Mutating a minibinder against Geobacteraceae ferritin

The target is ferritin from Geobacteraceae: MDGLREQSLLFLDVNARIEALCAELYHFYSRVFSYNGDVSRLWQKTAMEEENHQMQIQMAMRLSDAIEDVLPDGLSVAYSIHQKLHRLVAGVRNNPPDLVTALKKSIEMEERMAFLHVESSVKFKDESIKRMFEALRGADRGHITALKRQLAIETLALTEMDE

The starting binder is: DDDDDDKDNFLEVFEILFKLLAEEIERRARRNGEDAEEIIEEANQKRQWFQRALRRFRTGSGDDYSDFIFHLNKELMQFVDKILG

Modelled complex:
Amino acid sequence: MDGLREQSLLFLDVNARIEALCAELYHFYSRVFSYNGDVSRLWQKTAMEEENHQMQIQMAMRLSDAIEDVLPDGLSVAYSIHQKLHRLVAGVRNNPPDLVTALKKSIEMEERMAFLHVESSVKFKDESIKRMFEALRGADRGHITALKRQLAIETLALTEMDE
Amino acid sequence: DDDDDDKDNFLEVFEILFKLLAEEIERRARRNGEDAEEIIEEANQKRQWFQRALRRFRTGSGDDYSDFIFHLNKELMQFVDKILG
């Protein structure tokens, strides 16, 4: 085979694994911060959406021989993001952060995913795969907006509590 | 609105996946010297079922939407497994 198709399949697989790790992180934050109903529901909703993205990428992998349109440079970026997220999930399970830090880290991870999805949409030749990643980037923007709104709320609440 | 964008994005991805499914069915039939007509029709009927289900929930609450989409993705994965083995 295996050069171009194998690298494309590896790239999609790493993308799906990144979605799964984000879902794990967000489920964890939803549980740790369950005392705050609004933030807990936000993370639970976002986690389910990342699981949905994981399944969709996995289905695309199964459905397309057109993946022969390979992306040599994007794989190292995707592995780097996966590595950072894997360490983050392990680390927060051992030493959960405070709420504001958890929101900031969630936003950072969403921004990295959005970047990866933009890179993916540019580097695939297959129009269906490009459009899929464009849709996923749109979802990332929605997540970033919602998380930033919640961060602003929680930051203000901390300021008011110190008074 | 963020929720409306998310619903449009999921609908877009479902359409993409059914397009990819139809293409893969055609490729496999061609490789095997087989007629894909009945399998493509079955997939089209499933696609229409998904479109009707998604239209029903386009204006639904955000809390139920993600769980509904999760359920639809599981259904689609099972359908893909059935069709492609």

All structures and outcomes here are computed predictions, untested by experiment.

What follows from Leu20Gly/Leu21Ala, given that both binder leucines rest against target Leu63, and Leu20 also against target Ala60 and Ser128? The variant scores far below the starting design. Ala21 still meets target Leu63, but Gly20 only grazes it, so lost hydrophobic contact is a likely cause. Glycine may also destabilize the helix.

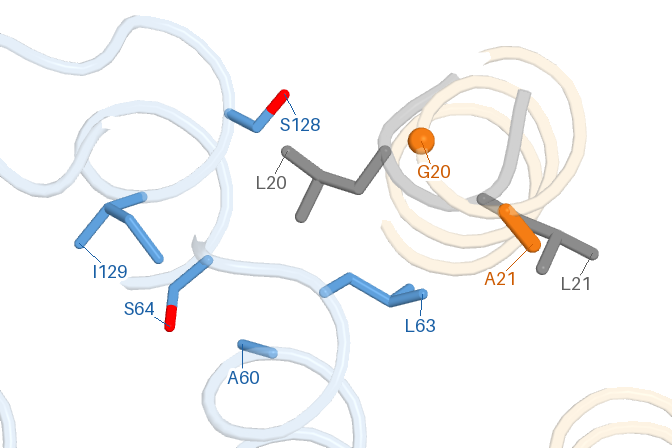
Leu20Gly/Leu21Ala near target Ala60, Leu63 and Ser128, with old side chains gray, new ones orange and target residues blue. Throughout, dashed lines are the polar contacts of just the one model drawn; only those that persist from model to model count as bonds in the text.

How does Asp2His/Ser66Ala fare, where Asp2 skims target Arg149 and Ser66 touches target Met48 and hydrogen-bonds to Glu49 and Asn52? It scores about level with the start, which remains the current lead. His2 stays marginal and Ala66 keeps just the backbone bond to target Asn52, suggesting that the serine side chain adds little.

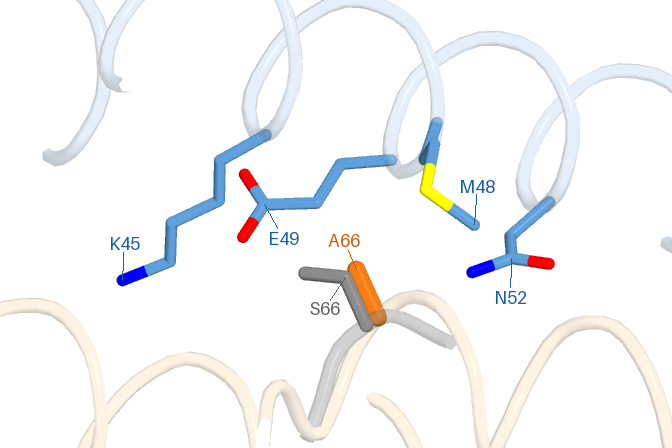
Ser66Ala near target Met48, Glu49 and Asn52.

What about Leu21Asp/Glu24Gln, where both original residues contact target Leu63 and Glu24 lies near the like-charged target Asp65? The calculation strongly disfavors it. Gln24 hydrogen-bonds to target Asp65 and the Leu63 backbone, but binder Arg27 and Arg31 lose polar contacts there. Asp21 puts a charge against the target leucine, probably a costly mismatch.

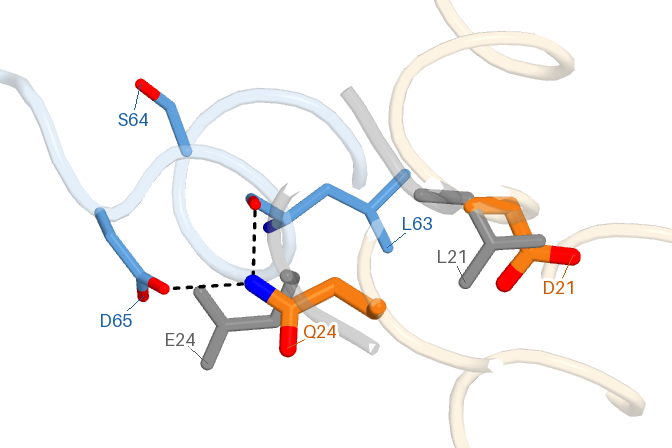
Leu21Asp/Glu24Gln near target Leu63, Ser64 and Asp65.

Binder Glu23 has no lasting target contact, while Met77 lies against target Met55 and Met59. What does Glu23Arg/Met77Ala do? This variant is predicted to bind more tightly and becomes the current lead. Arg23 forms a salt bridge with target Asp126 and a hydrogen bond to the Ala66 backbone. Ala77 hardly reaches the target, while binder Phe10 and Asn73 gain contact with target Gln56. The charge pair, a closer fit of the helices, or both may be responsible.

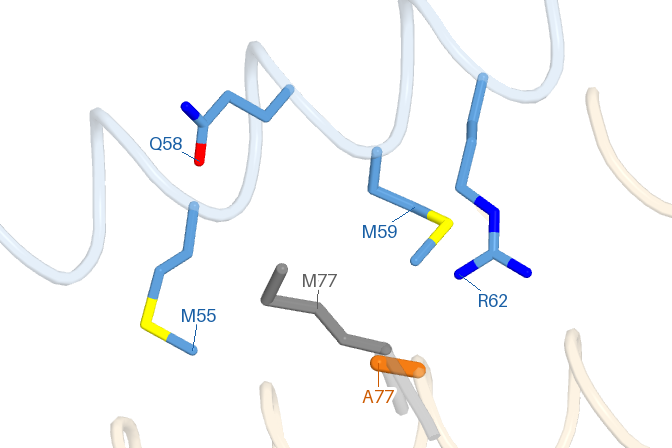
Met77Ala near target Met55, Met59 and Arg62.

How does Asp6Phe/Asn9Trp/Asp63Gln/Asn73Thr compare? The aspartates are peripheral, Asn9 touches target Ala135, and Asn73 hydrogen-bonds to target Asn52 and contacts Met55 and Gln56. The variant scores far below the current lead. Phe6 reaches target Glu49 and Trp9 covers target Ala135 and Gly138, but Thr73 loses target Gln56, and the backbone hydrogen bonds involving target Asn52 disappear. Disturbing that network plausibly outweighs the added aromatic contact.

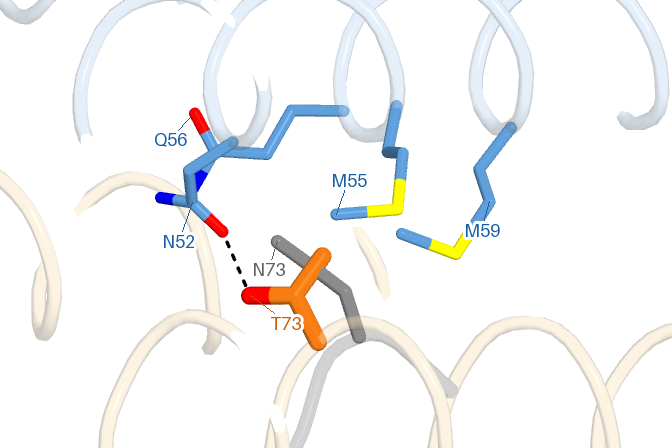
Asn73Thr near target Asn52, Met55 and Gln56.

What comes of Val13Ile/Ile16Ala/Ser66Asn? Val13 meets target Gln56, Ile16 meets target Ser128, Arg131 and Met132, and Ser66 meets target Met48 and Asn52. The calculation favors the variant, and all three mutations carry forward. Ile13 now also reaches target Met132, Ala135 and Leu136, while Ala16 retains Ser128. Asn66 adds contact with target Glu49 and a hydrogen bond to the Lys45 backbone. Better filling of a hydrophobic patch and the new bond may both help.

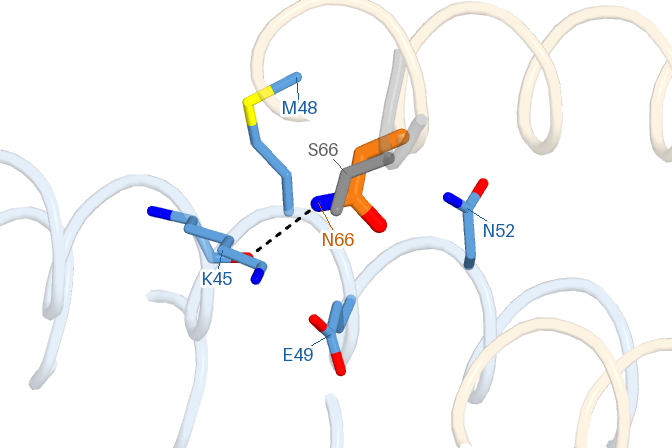
Ser66Asn near target Lys45, Met48, Glu49 and Asn52.

Where does Asn9Ser/Phe14Thr/Leu20Phe/Leu21Phe land? Asn9 contacts target Ala135 and Gly138, Phe14 brushes target Gln56, and the leucines together cover target Ala60 and Leu63. It is predicted to bind much more weakly. Ser9 shifts to target Ala139 and Thr14 stays marginal. Phe20 spreads as far as target Ile67, Asp126 and Ile129, but Phe21 nearly leaves Leu63, and binder Glu12 loses its salt bridge to target Arg131. The rings may be too bulky to let the helix sit properly.

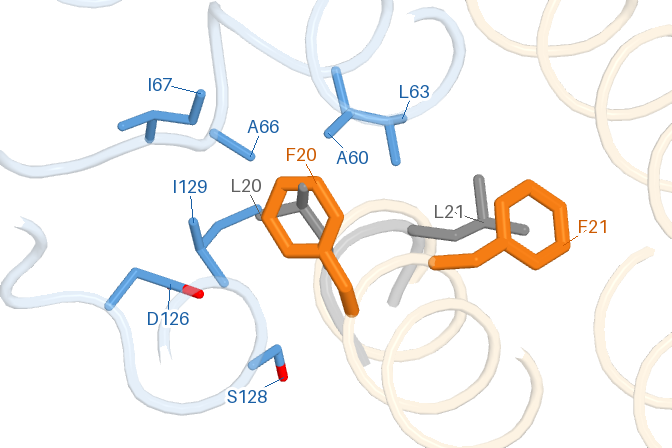
Leu20Phe/Leu21Phe near target Ala60, Leu63, Ile67 and Ile129.

What is the effect of Glu12Met/Glu24Ala/Arg27Lys/Ile69Val? Glu12 and Arg27 form salt bridges with target Arg131 and Asp65, while Glu24 and Ile69 touch target Leu63 and Asn52, respectively. The prediction hardly moves, so the current lead stays. Met12 lies along target Arg131 and Ala135, Ala24 recedes, Lys27 bonds to the target Asp65 backbone, and Val69 keeps its contact. The new interactions may offset the lost salt bridges.

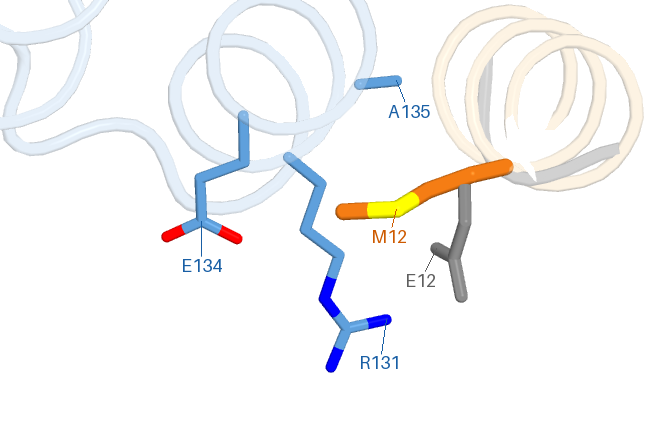
Glu12Met near target Arg131, Glu134 and Ala135.

And Asn9Gln/Leu17Ala/Arg27Leu/Asp67Glu? Asn9 sits on target Ala135 and Gly138, and Leu17 on target Gln56, Met59 and Ala60. Arg27 pairs with target Asp65, and Asp67 skims target Met48. The variant scores below the current lead. Leu27 contacts target Asp65 and Ala66, and Glu67 settles against target Met48, but Gln9 and Ala17 make only glancing contact, and binder Ile13 loses target Met132 and Leu136. A hollow in the hydrophobic center is a reasonable explanation.

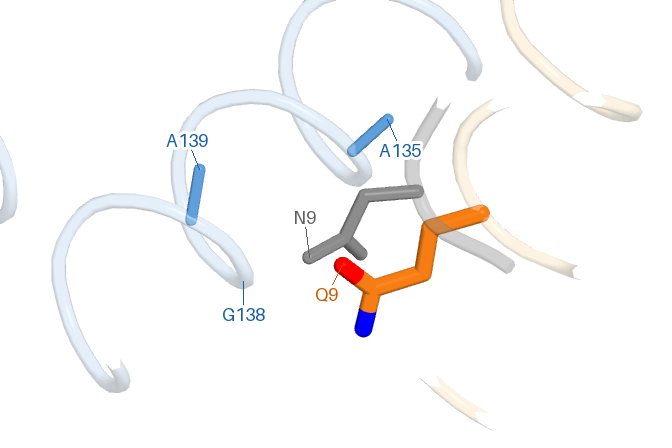
Asn9Gln near target Ala135, Gly138 and Ala139.

Binder Phe70 leans on target Met55 and bonds through its backbone to Asn52, while binder Asp81 pairs with target Arg62. How does Phe70Arg/Asp81Tyr score? It comes out about even and is not kept. Arg70 trades target Met55 for a salt bridge with Glu51, and Tyr81 finds no stable partner, so gain and loss may cancel.

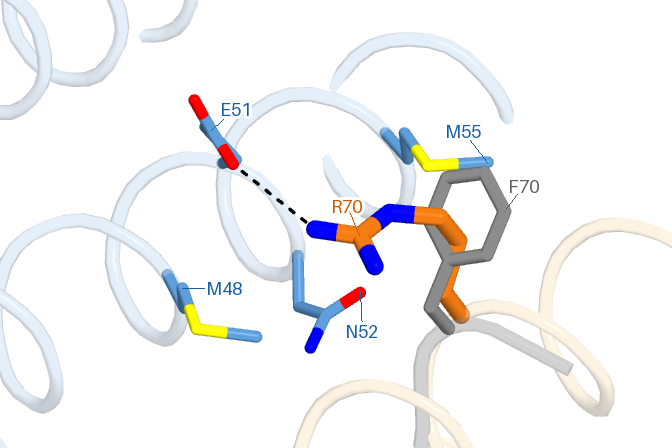
Phe70Arg near target Met48, Glu51, Asn52 and Met55.

What happens with Arg27Lys/Phe70Arg, which replaces side chains facing target Asp65 and Met55? Predicted binding is essentially unchanged, and the current lead stands. Arg70 again pairs with target Glu51. Lys27 exchanges the salt bridge for a backbone hydrogen bond at target Asp65 and approaches the like-charged target Arg5. Both positions seem to accept alternative contacts.

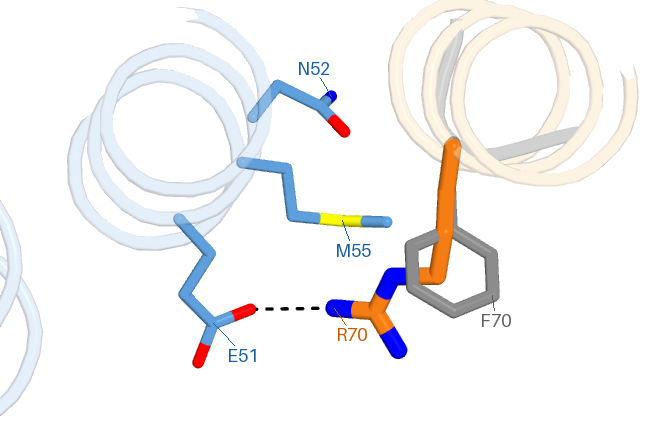
Phe70Arg near target Glu51, Asn52 and Met55.

What of Arg27Lys/Ile69Val, at the binder's contacts with target Asp65 and Asn52? The calculation has no clear preference, and neither mutation is retained. Lys27 bonds to the target Asp65 backbone and Val69 still touches target Asn52, suggesting that isoleucine's extra carbon is dispensable here.

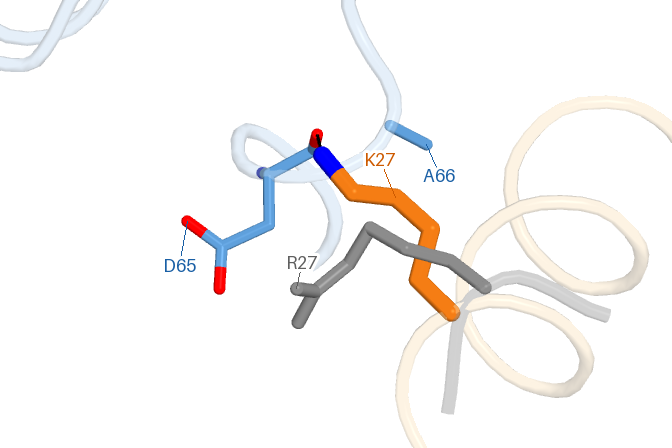
Arg27Lys near target Asp65 and Ala66.

How does Asp2Ala/Phe10Gln/Arg27Lys/Arg28His turn out? Asp2 and Arg28 have little or no target contact, Phe10 lies across target Asn52, His53 and Gln56, and Arg27 pairs with target Asp65. The variant scores above the current lead and replaces it. Gln10 hydrogen-bonds to target Gln56 and Lys27 to the target Asp65 backbone, while Ala2 and His28 stay clear. Since earlier variants with Lys27 were neutral, glutamine suiting this polar patch is a plausible reason, though no variant isolates it.

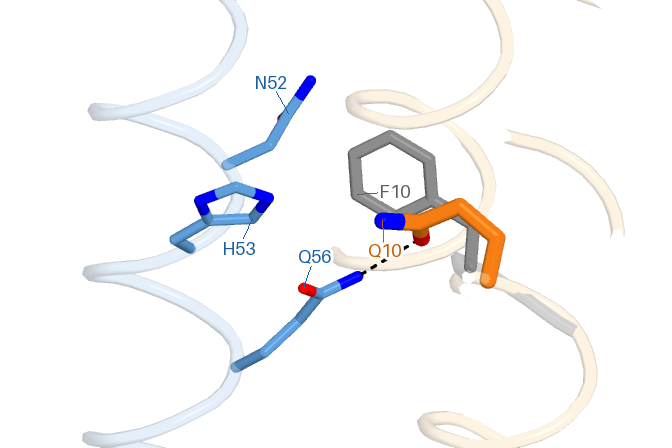
Phe10Gln near target Asn52, His53 and Gln56.

With binder Lys74 against target Met55 and binder Val80 against target Met59 and Arg62, what does Lys74Phe/Val80Ile bring? It scores much like the current lead, which stays. Ile80 extends to target Leu63 while Phe74 almost loses target Met55, perhaps an even exchange.

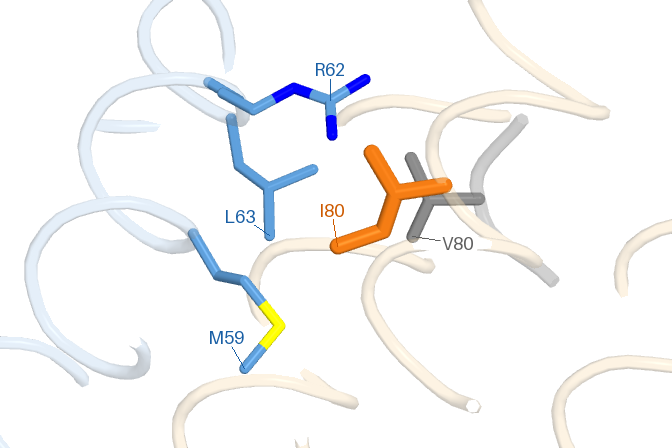
Val80Ile near target Met59, Arg62 and Leu63.

What results from Arg30Lys/Phe70Arg/Val80Ile, where Arg30 is off the interface, Phe70 meets target Asn52 and Met55, and Val80 meets target Met59 and Arg62? It is predicted to bind about equally well and is not adopted. Lys30 remains unengaged, Arg70 pairs with target Glu51, and Ile80 swaps target Arg62 for Leu63. These contacts apparently just replace those given up.

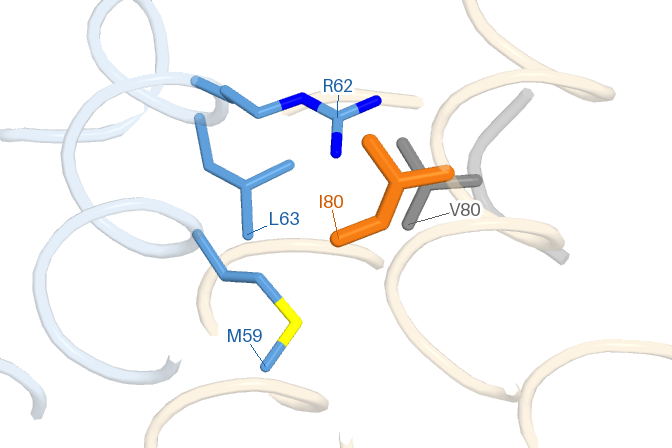
Val80Ile beside target Met59, Arg62 and Leu63.

How does the calculation treat Asp3Ser/Ile13Met/Phe14Glu/Glu24Ser? Asp3 pairs with target Lys45, Ile13 fills the patch around target Met132, Phe14 grazes target Gln56, and Glu24 contacts target Leu63 and Asp65. The variant is disfavored. Met13 keeps isoleucine's partners and Ser24 hydrogen-bonds to target Asp65, but Ser3 and Glu14 hold no contact. The lost salt bridge and reduced cover of target Leu63 may contribute, though the contacts single out no cause.

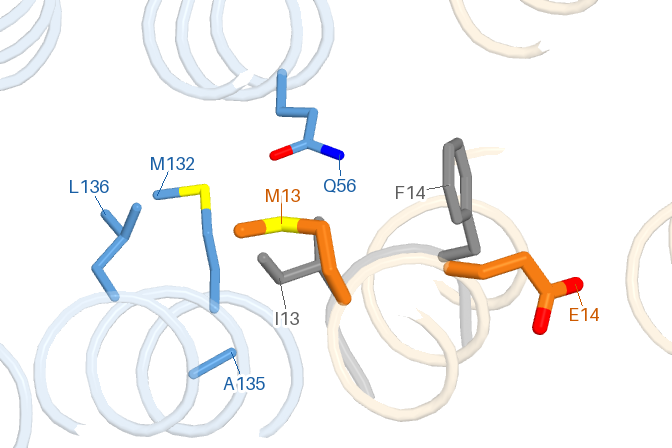
Ile13Met/Phe14Glu near target Gln56, Met132, Ala135 and Leu136.

The best design overall carries Asp2Ala/Phe10Gln/Val13Ile/Ile16Ala/Glu23Arg/Arg27Lys/Arg28His/Ser66Asn/Met77Ala and is predicted to bind far more tightly than the start: DADDDDKDNQLEIFEALFKLLAREIEKHARRNGEDAEEIIEEANQKRQWFQRALRRFRTGSGDDYNDFIFHLNKELAQFVDKILG

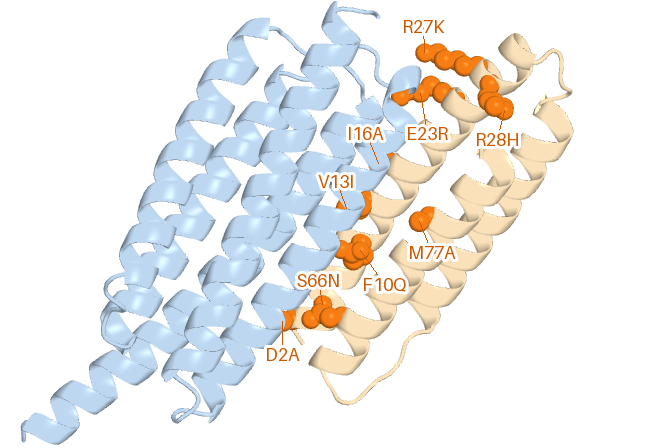
The final complex, with the target pale blue, the binder pale orange and side chains that differ from the start as orange spheres.

What, then, does this target want from a binder? Although mutations were always tested in groups, the predictions favor an aliphatic stripe on the binder's first helix: Ile13 against target Met132, Ala135 and Leu136, and Leu17, Leu20 and Leu21 over target Met59, Ala60 and Leu63. Alanine suffices at binder positions 16 and 77. Around this center they favor polar partners, with Gln10 for target Gln56, Arg23 for target Asp126, and Asn66 and Asn73 on the third helix for target Asn52. Binder positions 27, 69, 70 and 80 accept some substitution.

The predictions disfavor variants that shrink the central leucines, make Leu20 and Leu21 aromatic, put a charge at position 21, or replace Asn73 with threonine alongside new bulky residues. New contacts elsewhere do not rescue any of those variants.